The site on this DUF2769 domain-containing protein posed a problem of mixed chemistry. Prolines and aliphatic side chains lay among polar groups and exposed backbone, much of it in loops, so a partner had to cover nonpolar patches without stranding the hydrogen-bonding groups beside them.

Target sequence: MVKFEEIVEKIDRLSGKERAKELEKVAKDCVCPHCPSYNECADKKVEYAFCINGKSESCIDTELGCLCPTCPLAQEYQIGVMYNFYCIRGSEKEQKSDN

Starting minibinder, 93 residues: SELERFLESLVRSFERHVRRGEYMESQLRLRDAINALREEAKGRSLEEIERIAERFAEKIISIAERYRNEQLVRVAKAYRRLLLFQVRKAHSQ

The predicted pose of the binder on its target:
Amino acid sequence: MVKFEEIVEKIDRLSGKERAKELEKVAKDCVCPHCPSYNECADKKVEYAFCINGKSESCIDTELGCLCPTCPLAQEYQIGVMYNFYCIRGSEKEQKSDN
Amino acid sequence: SELERFLESLVRSFERHVRRGEYMESQLRLRDAINALREEAKGRSLEEIERIAERFAEKIISIAERYRNEQLVRVAKAYRRLLLFQVRKAHSQ
């Protein structure tokens, strides 16, 4: 089981193609595109993995429902228990630091 | 089967949490269900695991509708799609 903090630190140290490759691994298993709060705007802008990337830039502003507590990726990282709605409220790291 | 009995216990726990307004806890029971179904996916035919998953998801949707929680209904319907996707993926791996 990979610690969430380790994955975030790894991604934060990467840039360009290598960062995109690591995010692509997360995107492969990311359930956000299935979420009731997700929309066509977010899809066109290729927004995903909000638990790591933080809230949607301009596309998601309404809490219509959240799949993060059920997300297998969130389970693997042991997140989605204390916080959710990462697409609107901010990443796990941001929400954790704000509390 | 042992799987189906376990899933029925999760349905009961889900409804108990919904009745008490414990929505995060109810969704964690859905996380438990998806994990159990994924784990069993390779040991069963796709038709069987999909049928079991579908039956579970339909019960969850029915509960959400009975409690008339619009957000929970949206989540439950999205969960059904996610659950089927996940069991199909696990079966093919």

Every structure and outcome here came from computation rather than an assay. The binder's helix 2 lay against target P69, T70, Q75 and V81, while its helix 4 ran from target L64 and G65 past P36 and H34 to D29. Each design was made from, and compared with, the best one so far, called the parent sequence.

## Design 1: L28->V, I34->V, Q71->R and R74->E

In this binder, L28->V, I34->V, Q71->R and R74->E together greatly reduced predicted binding. On helix 2, L28 had rested against target P69 and V81, and I34 had grazed T70 and P72. On helix 4, Q71 and R74 had both met target L64, the arginine through a backbone hydrogen bond. The variant could not be placed reliably on the target, and no single swap could be blamed. All four were discarded.

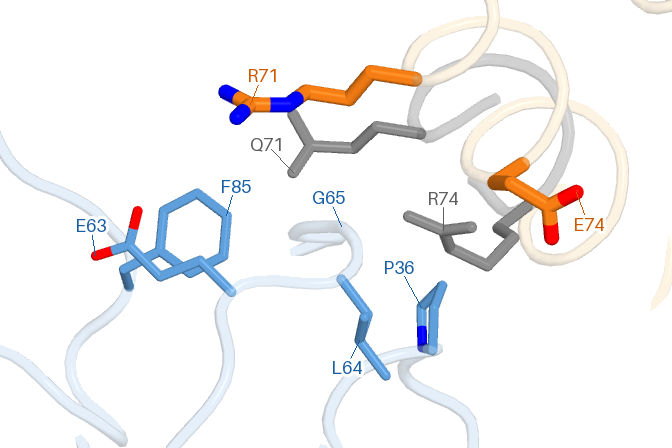
Q71->R and R74->E, with old side chains in gray, new ones in orange, and target P36, L64, G65 and their neighbours in blue. Only one of the repeated predictions is pictured each time, with dashes for its possible hydrogen bonds; the discussion ignores those that don't recur across predictions.

## Design 2: L82->V

L82->V, on helix 4, was a gain for predicted binding. Valine kept leucine's contacts with target V31 and H34, and binder R81 gained a hydrogen bond to the backbone of target H34. The helix may have settled more favorably against this patch. The variant became the parent sequence.

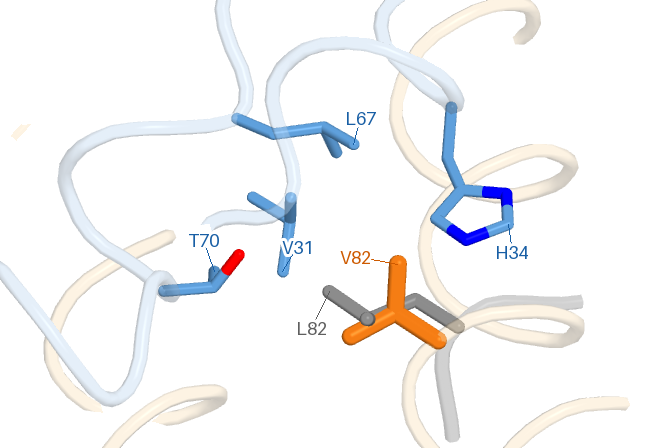
L82->V beside target V31, H34, L67 and T70.

## Design 3: L30->N, N35->Y, R74->V and Q86->H

Introducing L30->N, N35->Y, R74->V and Q86->H lowered the binder's computed affinity. On helix 2, N30 only brushed target T70, which leucine had packed against, and Y35 lost asparagine's hydrogen bond to target Q75. On helix 4, V74 kept target P36 but gave up L64 and its backbone hydrogen bond, while H86 made fuller contact with target D29 and P72. The losses plausibly outweighed that gain, though their shares could not be separated. The parent sequence stood.

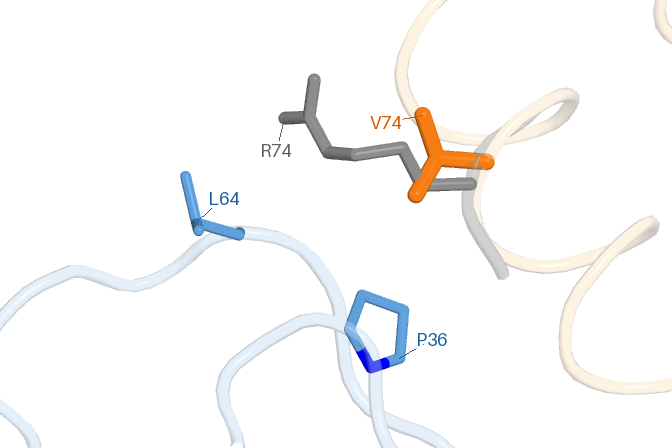
R74->V with target P36 and L64.

## Design 4: R38->V

Given R38->V, expected binding was essentially unaltered. The helix 2 arginine had only skimmed target P72, and valine made no lasting contact, so there was probably little to lose. The swap was not kept.

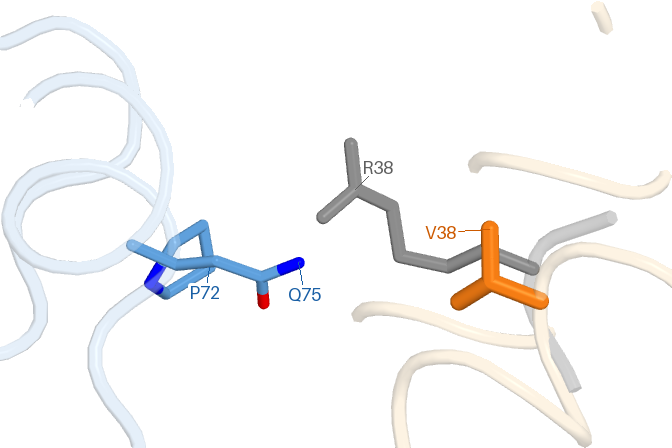
R38->V near target P72 and Q75.

## Design 5: Q71->P

Variant Q71->P roughly matched the parent sequence in predicted affinity. Glutamine, on helix 4, had lain against target L64 and G65, whereas proline scarcely reached L64. That packing seemed to contribute little, and even a residue that often disturbs helices was tolerated. Glutamine stayed.

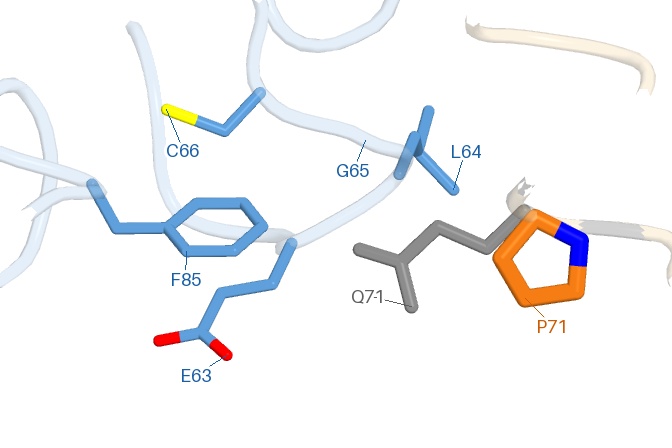
Q71->P alongside target E63, L64, G65 and C66.

## Design 6: M24->R

In this binder, M24->R reduced modelled binding. Methionine, on helix 2, had covered the nonpolar target residues P69 and V81. Arginine kept V81 and hydrogen-bonded to target N84 and the backbone of M82, but it left P69 and brought its positive charge close to target R89. Repulsion and lost packing probably cost more than the new bonds returned, and the swap was dropped.

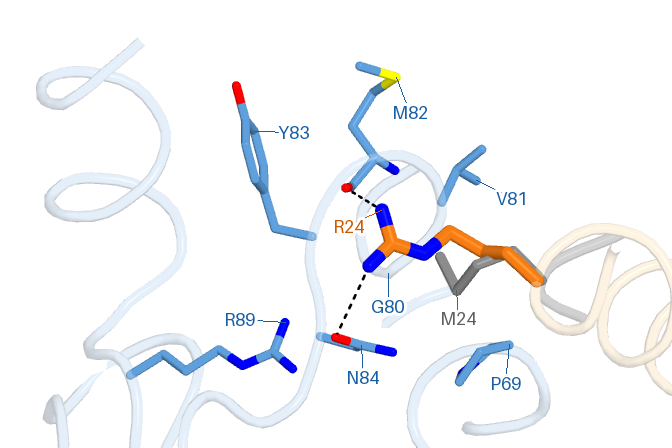
M24->R among target P69, V81, M82, N84 and R89.

## Design 7: Q27->I

Q27->I was about neutral for predicted binding. Isoleucine preserved this helix 2 position's contact with target P69, but its hydrocarbon side chain could not hydrogen-bond to the backbone of target C66. Binder R31 also lost its bond to the backbone of target P69. Such bonds may yield little net benefit when water can replace them. The parent sequence was unchanged.

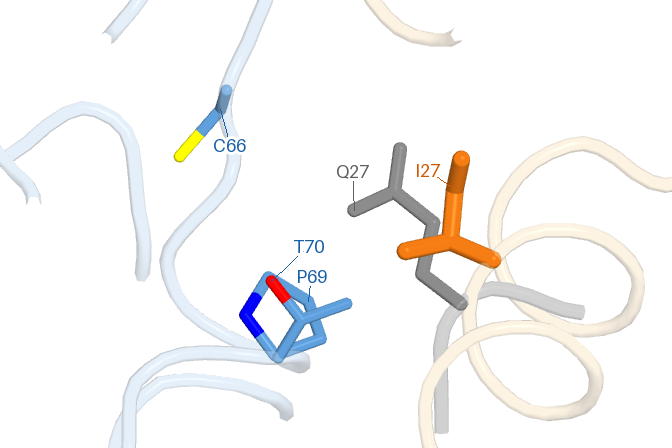
Q27->I with target C66, P69 and T70.

## Design 8: Y79->I

Introducing Y79->I into helix 4 raised predicted affinity. Tyrosine had met only target T70, whereas isoleucine also reached L67, a natural partner for an aliphatic side chain. Elsewhere, binder R38 settled onto target P72, and binder R31 lost its hydrogen bond to the backbone of target P69. The broader packing likely explained the gain, and the swap was carried forward.

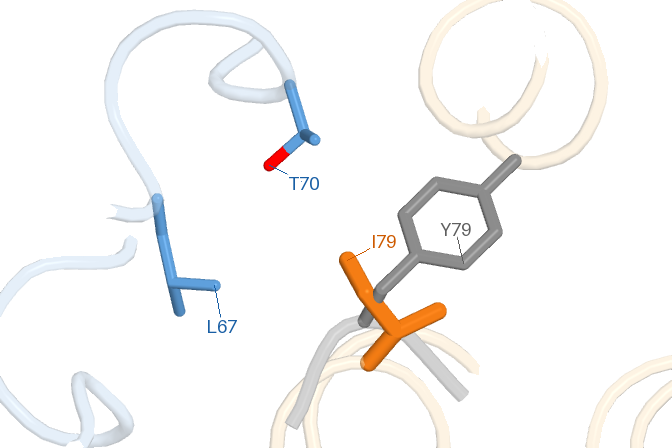
Y79->I beside target L67 and T70.

## Design 9: V75->F

Given V75->F, expected binding was sharply diminished. Valine, on helix 4, had sat against target G65, where the lack of a side chain allows a close approach. Phenylalanine lay on target L67 and T70 instead, while binder Q71 lost target L64 and G65, and binder R74 lost target P36. The ring apparently pried this part of the helix away. Valine was retained.

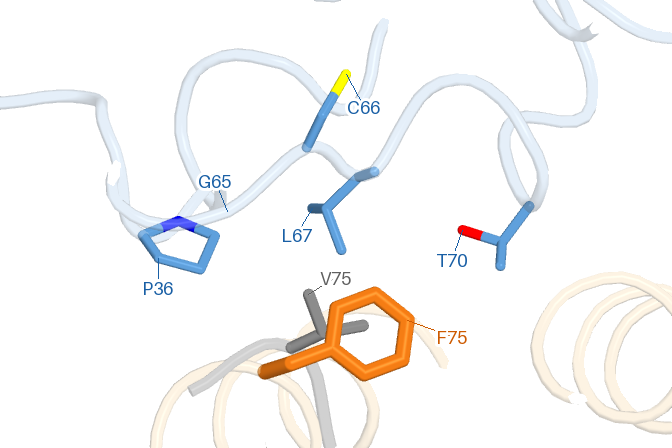
V75->F with target P36, G65, L67 and T70.

## Design 10: R81->M

Variant R81->M had about the same computed affinity as the parent sequence. On helix 4, arginine's hydrogen bond to the backbone of target H34 gave way to a glancing contact. This suggested that the bond was not the main source of the gain in design 2. The swap was not adopted.

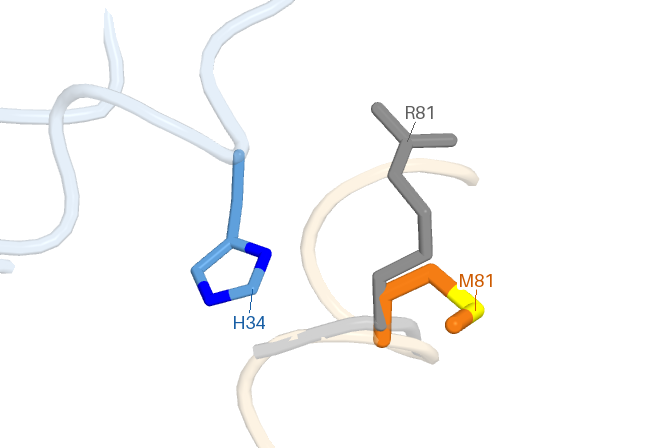
R81->M next to target H34.

## Design 11: Q71->V

In this binder, Q71->V did not appreciably alter predicted binding. In the parent sequence, glutamine touched target L64 and G65 and hydrogen-bonded to the backbone of E63, while valine merely grazed the first two. As with proline, the contacts at this position appeared dispensable. Glutamine again stayed.

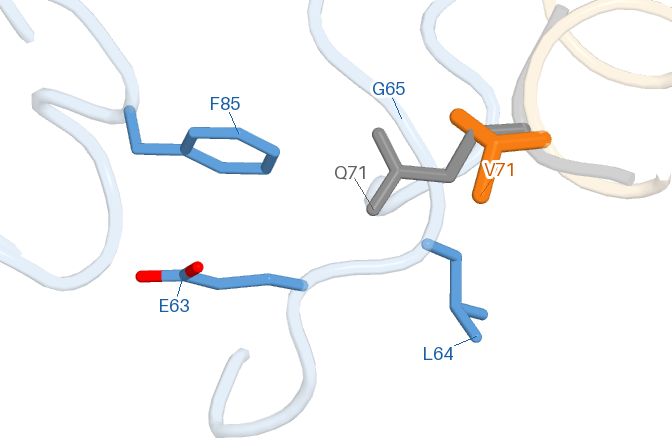
Q71->V near target E63, L64, G65 and F85.

## Design 12: I34->L

I34->L was a gain for modelled binding. Moving the side chain's branch one carbon outward shifted this helix 2 residue from target T70 to P72, and the backbone of binder Q27 gained a hydrogen bond to target T70. Since the isomers are similarly hydrophobic, a better fit to the proline ring was a plausible cause. L34 joined V82 and I79 in the parent sequence.

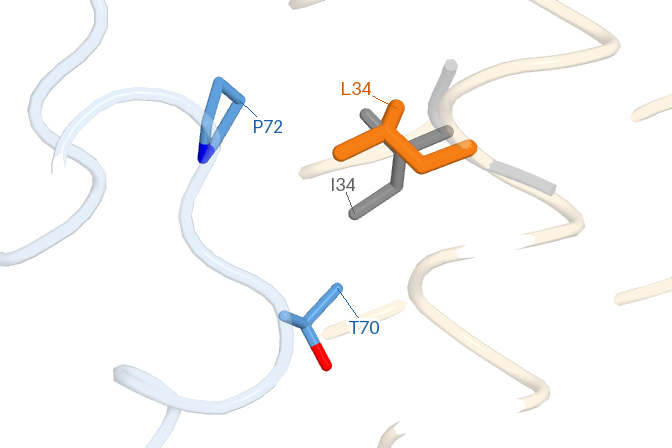
I34->L with target T70 and P72.

## Design 13: M24->W

Introducing M24->W greatly lowered predicted affinity. Tryptophan kept target P69 and added C66 and N84, but lost V81. Binder Q27 also gained a hydrogen bond to the backbone of target C66. The contacts alone did not explain so large a loss, although a rigid indole may have fitted poorly where flexible methionine could adapt. Methionine was kept.

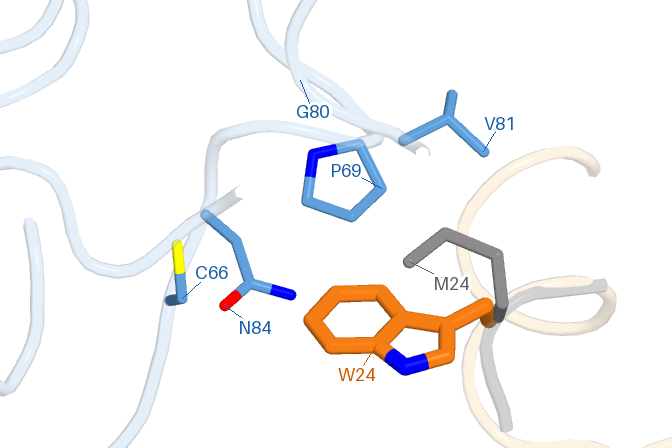
M24->W among target C66, P69, V81 and N84.

## Design 14: R74->N

Given R74->N, expected binding was much the same. Asparagine retained the contact with target P36 and the hydrogen bond to the backbone of L64. Packing against L64 disappeared, as did the bond from binder Q27 to target T70. Arginine's length and charge therefore seemed unnecessary at this helix 4 position, but the parent sequence stood.

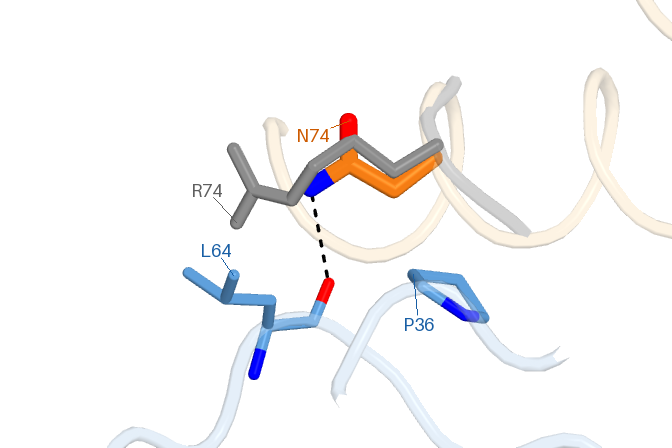
R74->N beside target P36 and L64.

## Design 15: L28->I

Variant L28->I had lower computed affinity than the parent sequence. Leucine by then touched target P69 and V81 only lightly, and isoleucine made no persistent contact. So small a change hardly explained the result. Branching next to the backbone may have suited helix 2 less well, a possibility also consistent with the valine in design 1. Leucine remained.

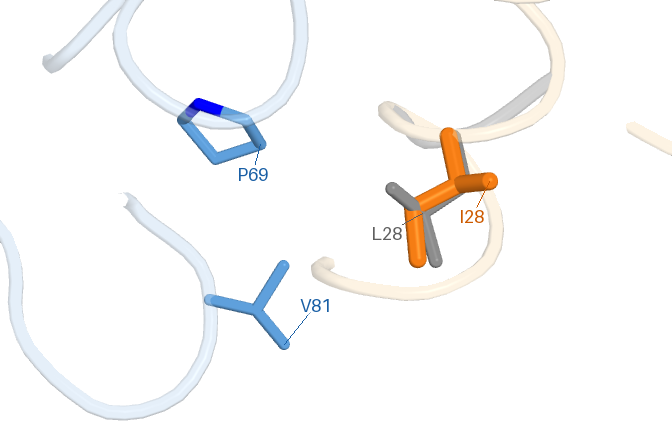
L28->I near target P69 and V81.

## Design 16: Q71->E, I79->Y, V82->F and F85->H

In this binder, Q71->E, I79->Y, V82->F and F85->H together boosted predicted binding. All lay on helix 4. F82 kept target V31 and H34 and extended to P72, while H85 preserved the contact with target H34. E71 held target G65 but not L64, and the restored Y79 held target T70 but not L67.

Hydrogen bonds formed from binder Q27 and R31 to the backbones of target C66 and P69, respectively, and from binder Q86 to target D29. Meanwhile, target T70 lost its bond to binder Q27 and its packing with R31, and binder A78 left target L67. The ring's wider reach at position 82 may have helped, but no swap was isolated, so the result did not show that tyrosine had become preferable at 79. All four were carried forward.

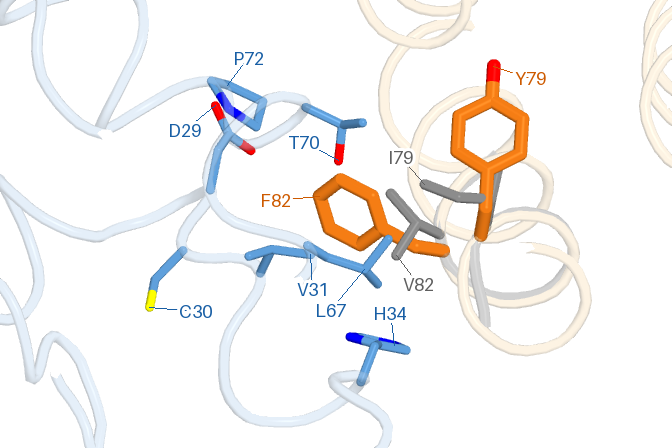
V82->F and I79->Y with target V31, H34, L67, T70 and P72.

## Design 17: K89->Y

K89->Y was a loss for predicted binding. Lysine, on helix 4, had formed a salt bridge with target D29 and a hydrogen bond to the backbone of K28. Tyrosine simply leaned on K28, and binder Q86 also lost its bond to target D29. A new contact between binder E71 and target L64 apparently could not make up for leaving the aspartate without these partners. Lysine was retained.

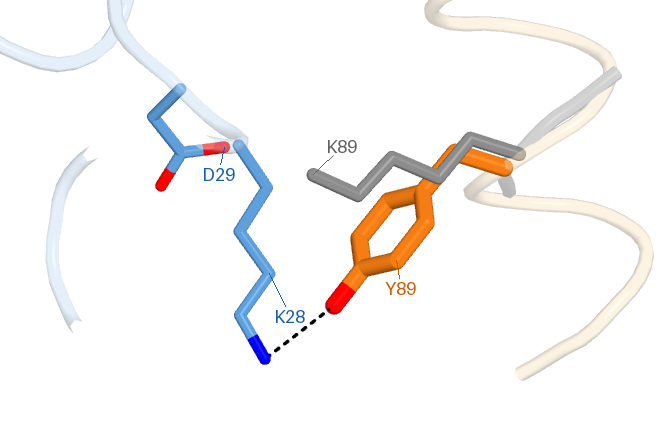
K89->Y beside target K28 and D29.

## The resulting binder

Design 16 was the best overall, with predicted binding far better than that of the start.

Final sequence: SELERFLESLVRSFERHVRRGEYMESQLRLRDALNALREEAKGRSLEEIERIAERFAEKIISIAERYRNEELVRVAKAYRRFLLHQVRKAHSQ

Its net swaps were I34->L, Q71->E, L82->F and F85->H, with position 79 back at tyrosine. The interface was modelled with confidence and included salt bridges from both binder R38 and K89 to target D29.

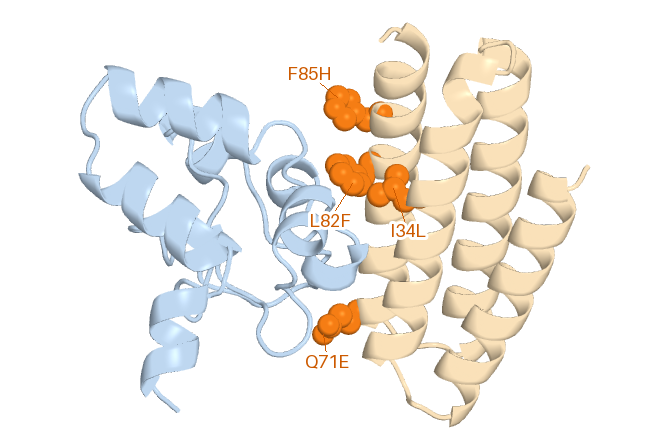
The final complex, with the target in pale blue, the binder in pale orange and the side chains that differ from the start as orange spheres.

## What the target asked of a binder

On helix 2, the predictions favored nonpolar side chains of particular shapes: methionine at 24 across target P69 and V81, leucine nearby at 28, and leucine at 34 against target P72. Binder Q27, R31 and N35 supplied hydrogen bonds around that packing, although Q27 was replaceable.

On helix 4, they favored compact valine at 75 opposite target G65 and a positive charge at 89 for target D29. Position 82 suited a nonpolar residue on target V31 and H34, either valine or, with its accompanying swaps, phenylalanine. At 79, isoleucine reaching target L67 helped as a single swap, though the best design carried tyrosine. Either arginine or asparagine at 74 could bond to the backbone of target L64, and binder positions 38, 71 and 81 tolerated the single swaps tried.

The predictions argued against arginine or tryptophan at 24, branching next to the backbone at 28, a bulky ring at 75, and giving up the salt bridge at 89.